Q: What is the target, and where does the antibody sit on it?

A: It is a DUF6477 family protein from Planktomarina, possibly just one domain of it. The site is mostly helical and brings together residues from near both ends of the sequence.

Q: The binder is an antibody Fv, and I number each chain sequentially.

Target: MRHIELRLNTLKRPKLMLEAARNGLASYDPSRHLPGLLGGSLHRSKTGQLDCLLDIEETYNRLRKEKRAEYSPARHIRYLIAILAEYSSLKKT

Starting design: VH: QVQLVQSGAEVKKPGASVKVSCKASGYLFLISDISWVRQAPGQGLEWMGWIDPLYGKTSYNQKLQGRVTMTTDTSTSTAYMELRSLRSDDTAVYYCARETHDLGDAYEYWGQGTLVTVSS VL: DIVMTQSPDSLAVSLGERATINCKSSQSLYSSSRGRNYLTWYQQKPGQPPKLLIYWASTRASGVPDRFSGSGSGTDFTLTISSLQAEDVAVYYCQSTRSSAYTFGQGTKLEIK

Predicted structure:
Amino acid sequence: MRHIELRLNTLKRPKLMLEAARNGLASYDPSRHLPGLLGGSLHRSKTGQLDCLLDIEETYNRLRKEKRAEYSPARHIRYLIAILAEYSSLKKT
Amino acid sequence: QVQLVQSGAEVKKPGASVKVSCKASGYLFLISDISWVRQAPGQGLEWMGWIDPLYGKTSYNQKLQGRVTMTTDTSTSTAYMELRSLRSDDTAVYYCARETHDLGDAYEYWGQGTLVTVSS
Amino acid sequence: DIVMTQSPDSLAVSLGERATINCKSSQSLYSSSRGRNYLTWYQQKPGQPPKLLIYWASTRASGVPDRFSGSGSGTDFTLTISSLQAEDVAVYYCQSTRSSAYTFGQGTKLEIK
Repeated sequence: MRHIELRLNTLKRPKLMLEAARNGLASYDPSRHLPGLLGGSLHRSKTGQLDCLLDIEETYNRLRKEKRAEYSPARHIRYLIAILAEYSSLKKT
Repeated sequence: QVQLVQSGAEVKKPGASVKVSCKASGYLFLISDISWVRQAPGQGLEWMGWIDPLYGKTSYNQKLQGRVTMTTDTSTSTAYMELRSLRSDDTAVYYCARETHDLGDAYEYWGQGTLVTVSS
Repeated sequence: DIVMTQSPDSLAVSLGERATINCKSSQSLYSSSRGRNYLTWYQQKPGQPPKLLIYWASTRASGVPDRFSGSGSGTDFTLTISSLQAEDVAVYYCQSTRSSAYTFGQGTKLEIK
């Protein structure tokens, strides 16, 4: 938990992107969406799942900053949505 | 470096409303709840409520429910507390504080405080 | 709502002596899922915001001197200052965050005798 919180608190992303992620929470369903985002990592602990999501999101952020052609803003935002939702869920347990 | 910077002191008349702002920086605004705490002159700390900026969920002190509204603006990383139908015993310093989940929702970081004076 | 009651309301202690402040809750602050108590101690000096001292009943916050310690579980908690220093003159508050409505104790004023 402390490790995840530290990673999240160093997360620096454009405010419009974070707003888009926050707005996407209403449509987020972990049972439907999380398998596609995590793949094989779906069987890990909640903390392990969050570490995986953060690793993948970090890759998307690097692609964004480097202006790479393969960068997908929609996929990046989906990972941010999942990270915010799953962390909030972990806090409530 | 986590920082919470509040709006300036206010003087209000009974029956008016006040809205205090708390601008957060140095952390991801969406992942930590913000509490509001007030302290009347010479008195103890009184918890007013908290807001979850991710979902907008709130919890209010029942003694203040009906008069208090807490909101956030995620585009500016700012929390707001509005207190309506002010009375003289609402004169206090109003603080915002960031909750840290791993510390048991303790307040590691506080705003500098905002003096609200309610007088005729 | 959980009621938090501190004792004493004020305390005068000689420099270098032990100061003890008690906090009692109307309901248990223990969480079986966390294995911890949702009890926090703050120090407040005049004109300043409160400062976090102890969280989870017994864990010192970063930068807090070793002379501060917290103990207790369930409904009975204690803040101890093992050797009082001049800069420890302040008001001390306990707080419950065990439920969705948080509650402070009324405070304990600590002075030099």

What kind of evidence is there?

A: All structures and binding effects here are computed, and none comes from an experiment. Each step is compared with the parent sequence, meaning the best design up to that point.

Q: The first step combines heavy-chain T100V with light-chain R34E. What happens?

A: The pair scores far below the parent sequence and is dropped. In the parent, light-chain R34 hydrogen-bonds to the backbone of target K91 and T93, while heavy-chain T100 only grazes target E5. The variant has no reliable modelled placement. Glutamate cannot donate the bonds that arginine does, which may matter, but the two mutations are not separated.

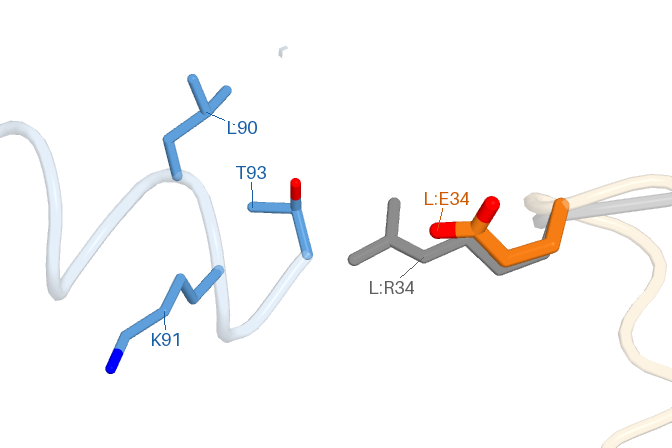
Light-chain R34E laid onto the parent's pose near target L90, K91 and T93, with the old side chain gray, the new one orange and the target's residues blue. These views use one predicted model apiece and draw its polar contacts as dashes; the text goes by what most predictions agree on, which may be fewer bonds.

Q: What about heavy-chain Y55F with heavy-chain H101K?

A: They are predicted to weaken binding greatly, so the parent stays. Y55 rests against target L25, and H101 against target M1 and K91; after the change, the complex is too uncertain to read. A lysine near K91 might be repelled, though the lost tyrosine hydroxyl could also contribute.

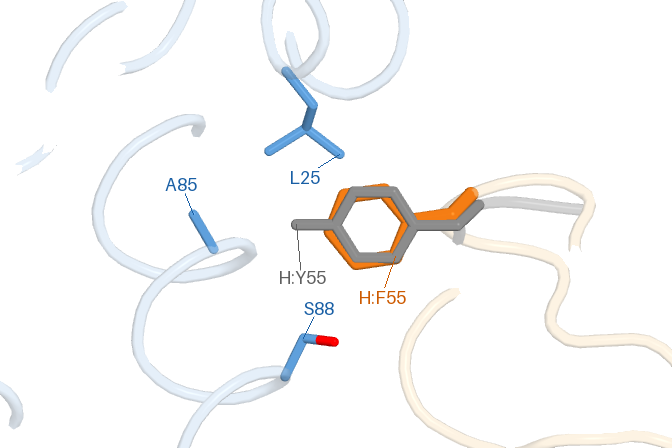
Heavy-chain Y55F with target L25, A85 and S88.

Q: And heavy-chain D33N alone?

A: This is a better predicted binder and becomes the parent sequence. The aspartate, in CDR-H1, has only marginal contact with target K91, and the asparagine has no lasting target partner. The mutation removes a charge while keeping the size, but the contacts do not explain the gain.

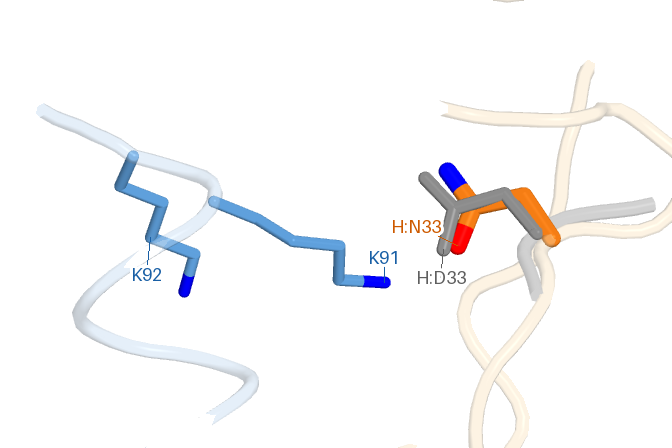
Heavy-chain D33N with target K91 and K92.

Q: How does heavy-chain L30Y fare together with light-chain S31K?

A: The predicted effect is positive, and both are carried forward. Heavy-chain L30 lies against target R22 and L84. The tyrosine instead spreads across target L18, E19 and R22 and hydrogen-bonds to E19, as heavy-chain T74 now also does. Light-chain K31 just reaches target T93, where the serine has no stable contact. A ring with a hydroxyl seems suited to this partly polar patch, but this step cannot divide the credit.

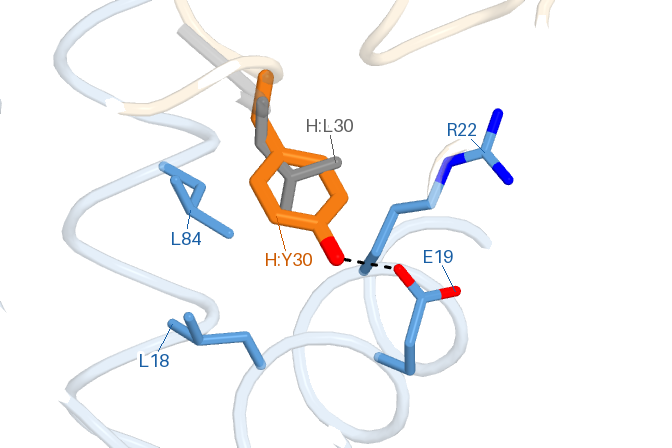
Heavy-chain L30Y with target L18, E19, R22 and L84.

Q: What comes of heavy-chain Y27D plus light-chain Y55E?

A: A much poorer predicted binder, which is discarded. Heavy-chain Y27 leans on target N9, whereas light-chain Y55, in the framework, makes no persistent target contact. No dependable pose emerges for the variant. Trading two aromatic rings for acids could cost both the N9 contact and packing within the antibody.

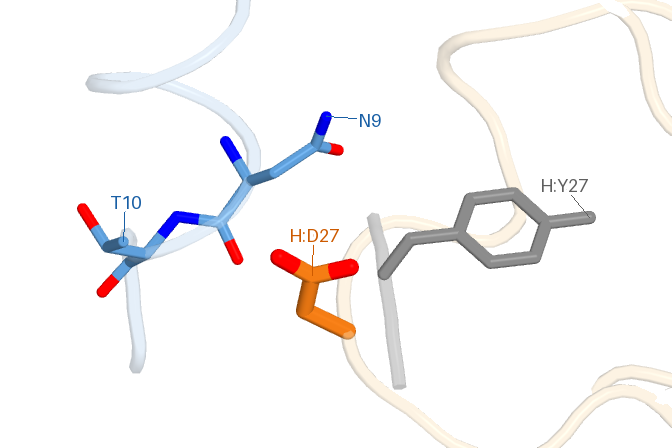
Heavy-chain Y27D laid onto the parent's pose, with target N9 and T10.

Q: What does heavy-chain L54D do?

A: It scores far below the parent sequence, so leucine stays. L54, in CDR-H2, nestles against target L25 and L84, and its backbone hydrogen-bonds to target R22. With aspartate, the antibody cannot be placed with confidence. The likely cost is burying a charge against two hydrophobic side chains.

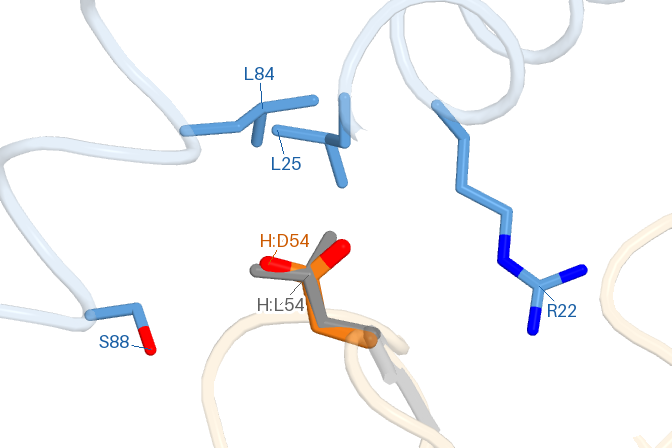
Heavy-chain L54D laid onto the parent's pose, with target R22, L25, L84 and S88.

Q: How about heavy-chain I31L with heavy-chain D102S?

A: The predicted effect is strongly negative, and neither is kept. I31 fits against target L8 and Y87, with a backbone hydrogen bond to target K91. D102 touches target M1 and R2 and bonds to the R2 backbone, although it lies near the like-charged target E5. The variant's contacts cannot be trusted. Any relief of repulsion is apparently outweighed, perhaps by altered branching at 31 or lost contacts at 102.

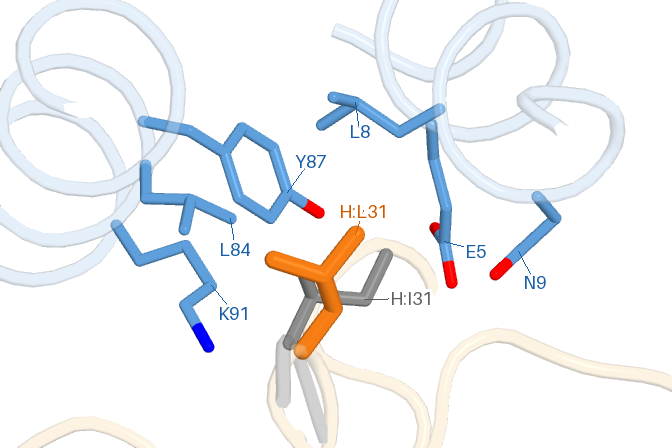
Heavy-chain I31L laid onto the parent's pose, with target E5, L8, N9, L84, Y87 and K91.

Q: Heavy-chain Y30L restores the starting residue. What is the result?

A: It scores about level with the parent sequence, which keeps its tyrosine. Leucine retains the contact with target R22 but gives up those with L18 and E19, including the hydrogen bond. Those extra contacts therefore seem to add little, and light-chain S31K, still present here, may account for more of the earlier gain than its slight contact suggests.

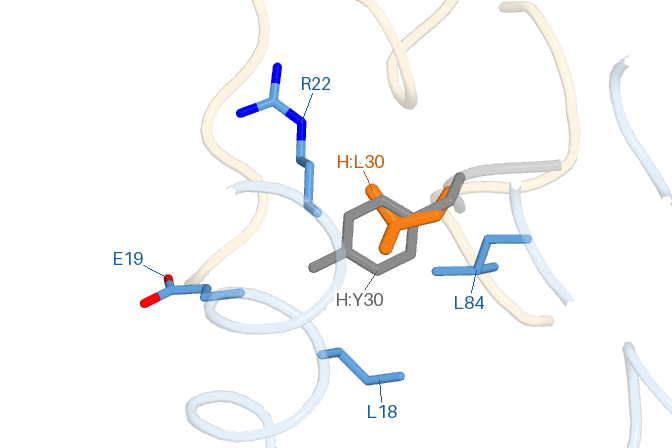
Heavy-chain Y30L with target L18, E19, R22 and L84.

Q: What follows from heavy-chain D52E?

A: It is predicted to strengthen binding and joins the parent sequence. The CDR-H2 aspartate has no regular target partner, but glutamate forms a salt bridge with target K92. The charge is unchanged, so the benefit probably comes from the extra methylene bringing it within reach of the lysine.

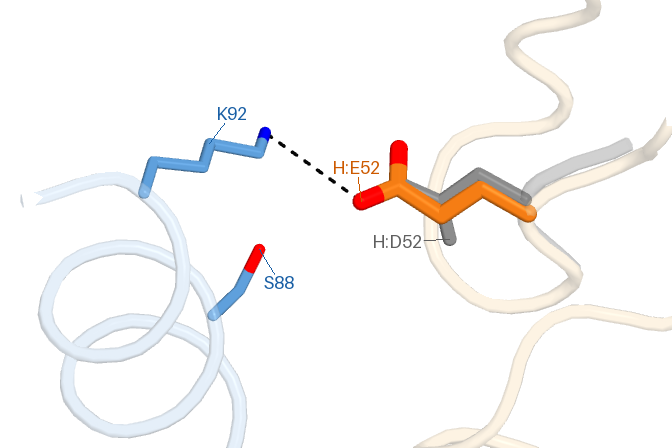
Heavy-chain D52E with target S88 and K92.

Q: And heavy-chain E108D paired with light-chain R36K?

A: This step scores far above the parent sequence, and both mutations are adopted. Neither position contacts the target consistently, before or after. Elsewhere, heavy-chain T74 and H101 gain backbone hydrogen bonds to target K15 and E5 respectively, while heavy-chain H101 and D102 lose contact with target M1. The mutations, in CDR-H3 and CDR-L1, preserve charge and may act indirectly by adjusting how the loops sit. Neither can be credited alone.

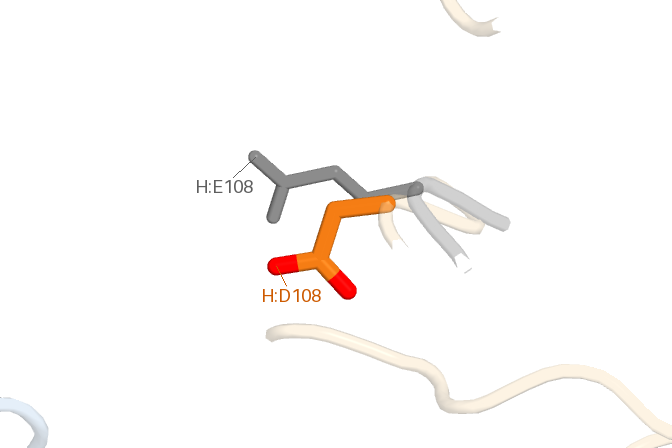
Heavy-chain E108D, with no target residue close enough to draw.

Q: What happens with heavy-chain I31M and heavy-chain P53V?

A: Predicted binding weakens sharply, and the parent is retained. I31 has its contacts with target L8, Y87 and K91, while P53 merely brushes target R22. The variant settles into no convincing pose. Flexible methionine may fit less well than isoleucine, or valine may disturb the CDR-H2 turn.

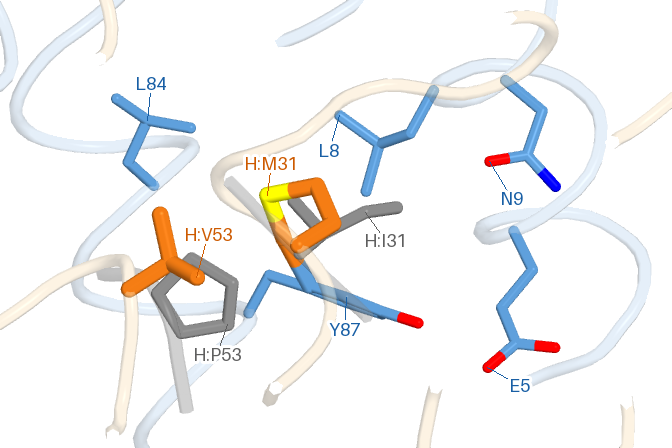
Heavy-chain I31M and P53V with target E5, L8, N9, L84 and Y87.

Q: What about heavy-chain L28N combined with heavy-chain T100V?

A: The variant is a far poorer predicted binder and is set aside. L28 packs against target L8 and L18; asparagine instead bonds to the L8 backbone and touches target N9. Position 100 skims target E5 either way. Heavy-chain I31 gains contact with N9, but heavy-chain Y30 loses its packing against target E19, heavy-chain T74 loses contacts with target K15 and R22, and heavy-chain K57 approaches the like-charged target K92. Losing a hydrophobic anchor plausibly shifts the interface, although T100V, present in both this variant and the first, may share the blame.

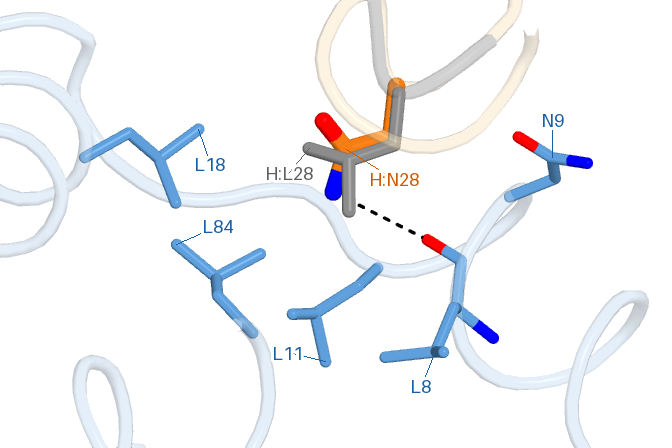
Heavy-chain L28N with target L8, N9, L11, L18 and L84.

Q: How does light-chain R34K compare?

A: The predicted effect is neutral, and arginine stays. Its hydrogen bonds to the backbone of target K91 and T93 give way to a faint contact between lysine and T93. Those bonds appear dispensable here, at least while the positive charge remains.

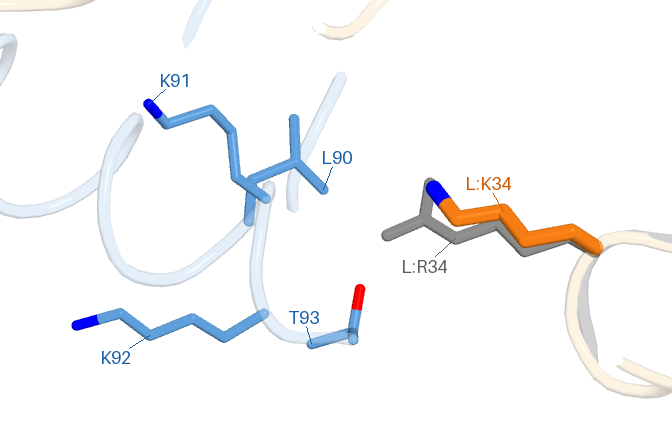
Light-chain R34K with target L90, K91, K92 and T93.

Q: What is the effect of heavy-chain L54W?

A: It is predicted to weaken binding greatly and is not kept. Leucine sits against target L25 and L84, whereas tryptophan yields no reliable complex. Since aspartate also fares badly, this spot seems to need a side chain that is both hydrophobic and moderate in size.

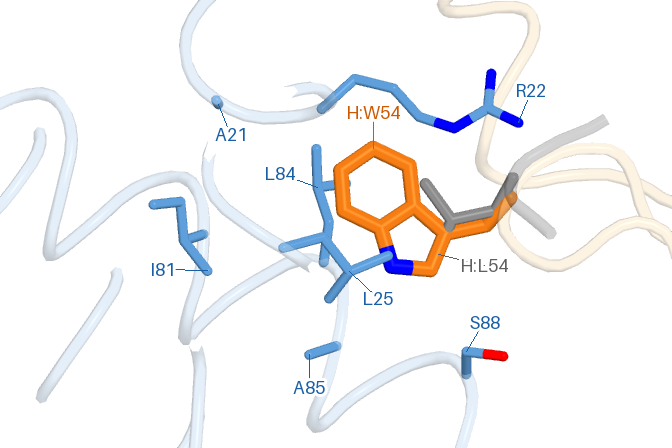
Heavy-chain L54W with target A21, R22, L25, I81, L84, A85 and S88.

Q: And heavy-chain L54K together with heavy-chain R98W?

A: They score far below the parent sequence, which stands. In the parent, L54 covers the same two target leucines and R98 only lightly meets target N9; the variant's placement is unresolved. A charge on the leucine patch would fit the earlier pattern, but a bulky tryptophan at the base of CDR-H3 could also be harmful.

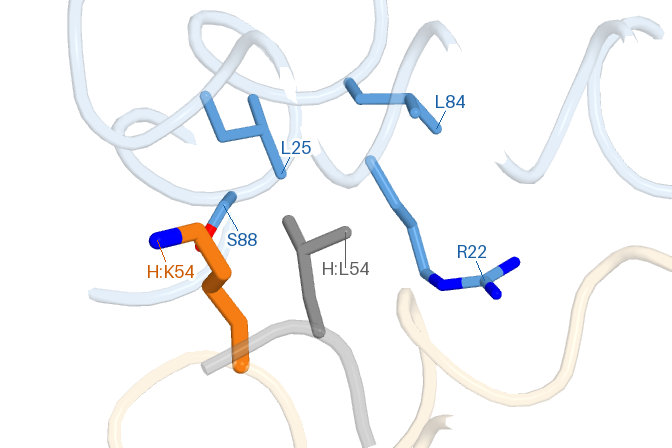
Heavy-chain L54K with target R22, L25, L84 and S88.

Q: What does heavy-chain P53A change?

A: Predicted binding is essentially unchanged, so proline remains. Its glancing contact with target R22 disappears with alanine, while heavy-chain T74 gains a hydrogen bond to R22. The proline ring seems unnecessary, though that does not show whether the larger valine is tolerated.

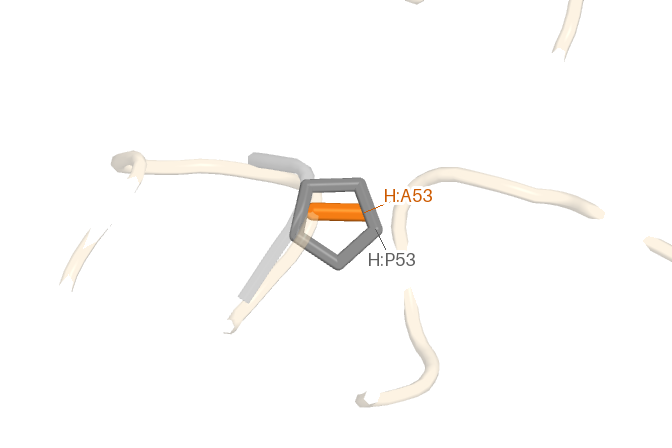
Heavy-chain P53A, with no target residue near enough to show.

Q: Which design comes out best overall?

A: The one with heavy-chain L30Y, D33N, D52E and E108D and light-chain S31K and R36K. It scores far above the starting design, and its interface is predicted with confidence.

Final design: VH: QVQLVQSGAEVKKPGASVKVSCKASGYLFYISNISWVRQAPGQGLEWMGWIEPLYGKTSYNQKLQGRVTMTTDTSTSTAYMELRSLRSDDTAVYYCARETHDLGDAYDYWGQGTLVTVSS VL: DIVMTQSPDSLAVSLGERATINCKSSQSLYKSSRGKNYLTWYQQKPGQPPKLLIYWASTRASGVPDRFSGSGSGTDFTLTISSLQAEDVAVYYCQSTRSSAYTFGQGTKLEIK

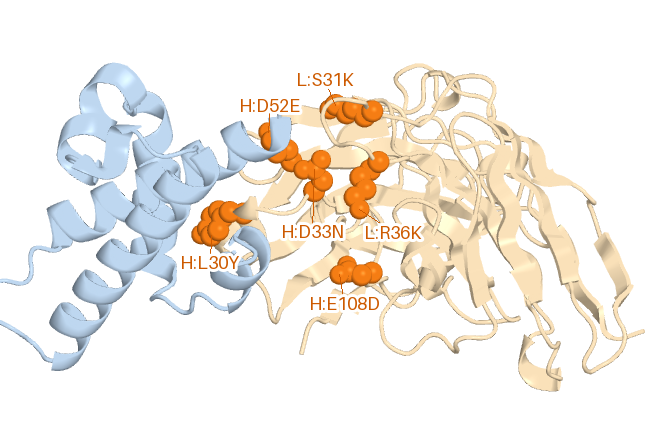
The whole final complex, with the target pale blue, the binder pale orange and the side chains that differ from the start as orange spheres.

Q: What does this target want from a binder?

A: The predictions favor an interface carried mainly by the heavy chain, with medium-sized hydrophobic side chains at its core: L28 against target L8 and L18, I31 against target L8 and Y87, and L54 against target L25 and L84. Heavy-chain Y27 and Y55 add aromatic packing, and heavy-chain position 30 accepts tyrosine or leucine.

Around that core, they favor an acid long enough to reach target K92 from heavy-chain position 52, and arginine or lysine at light-chain position 34. Heavy-chain T74 and S77 hydrogen-bond to target K15, and the CDR-H3 backbone to target E5. Heavy-chain N33 and the pairing of heavy-chain D108 with light-chain K36 are also preferred, despite lacking stable target contacts.

The clearest things to avoid are an acid or a very bulky ring at heavy-chain position 54. The predictions also caution against replacing heavy-chain L28 or I31, or reversing the charge at light-chain position 34, though that evidence comes only from paired mutations.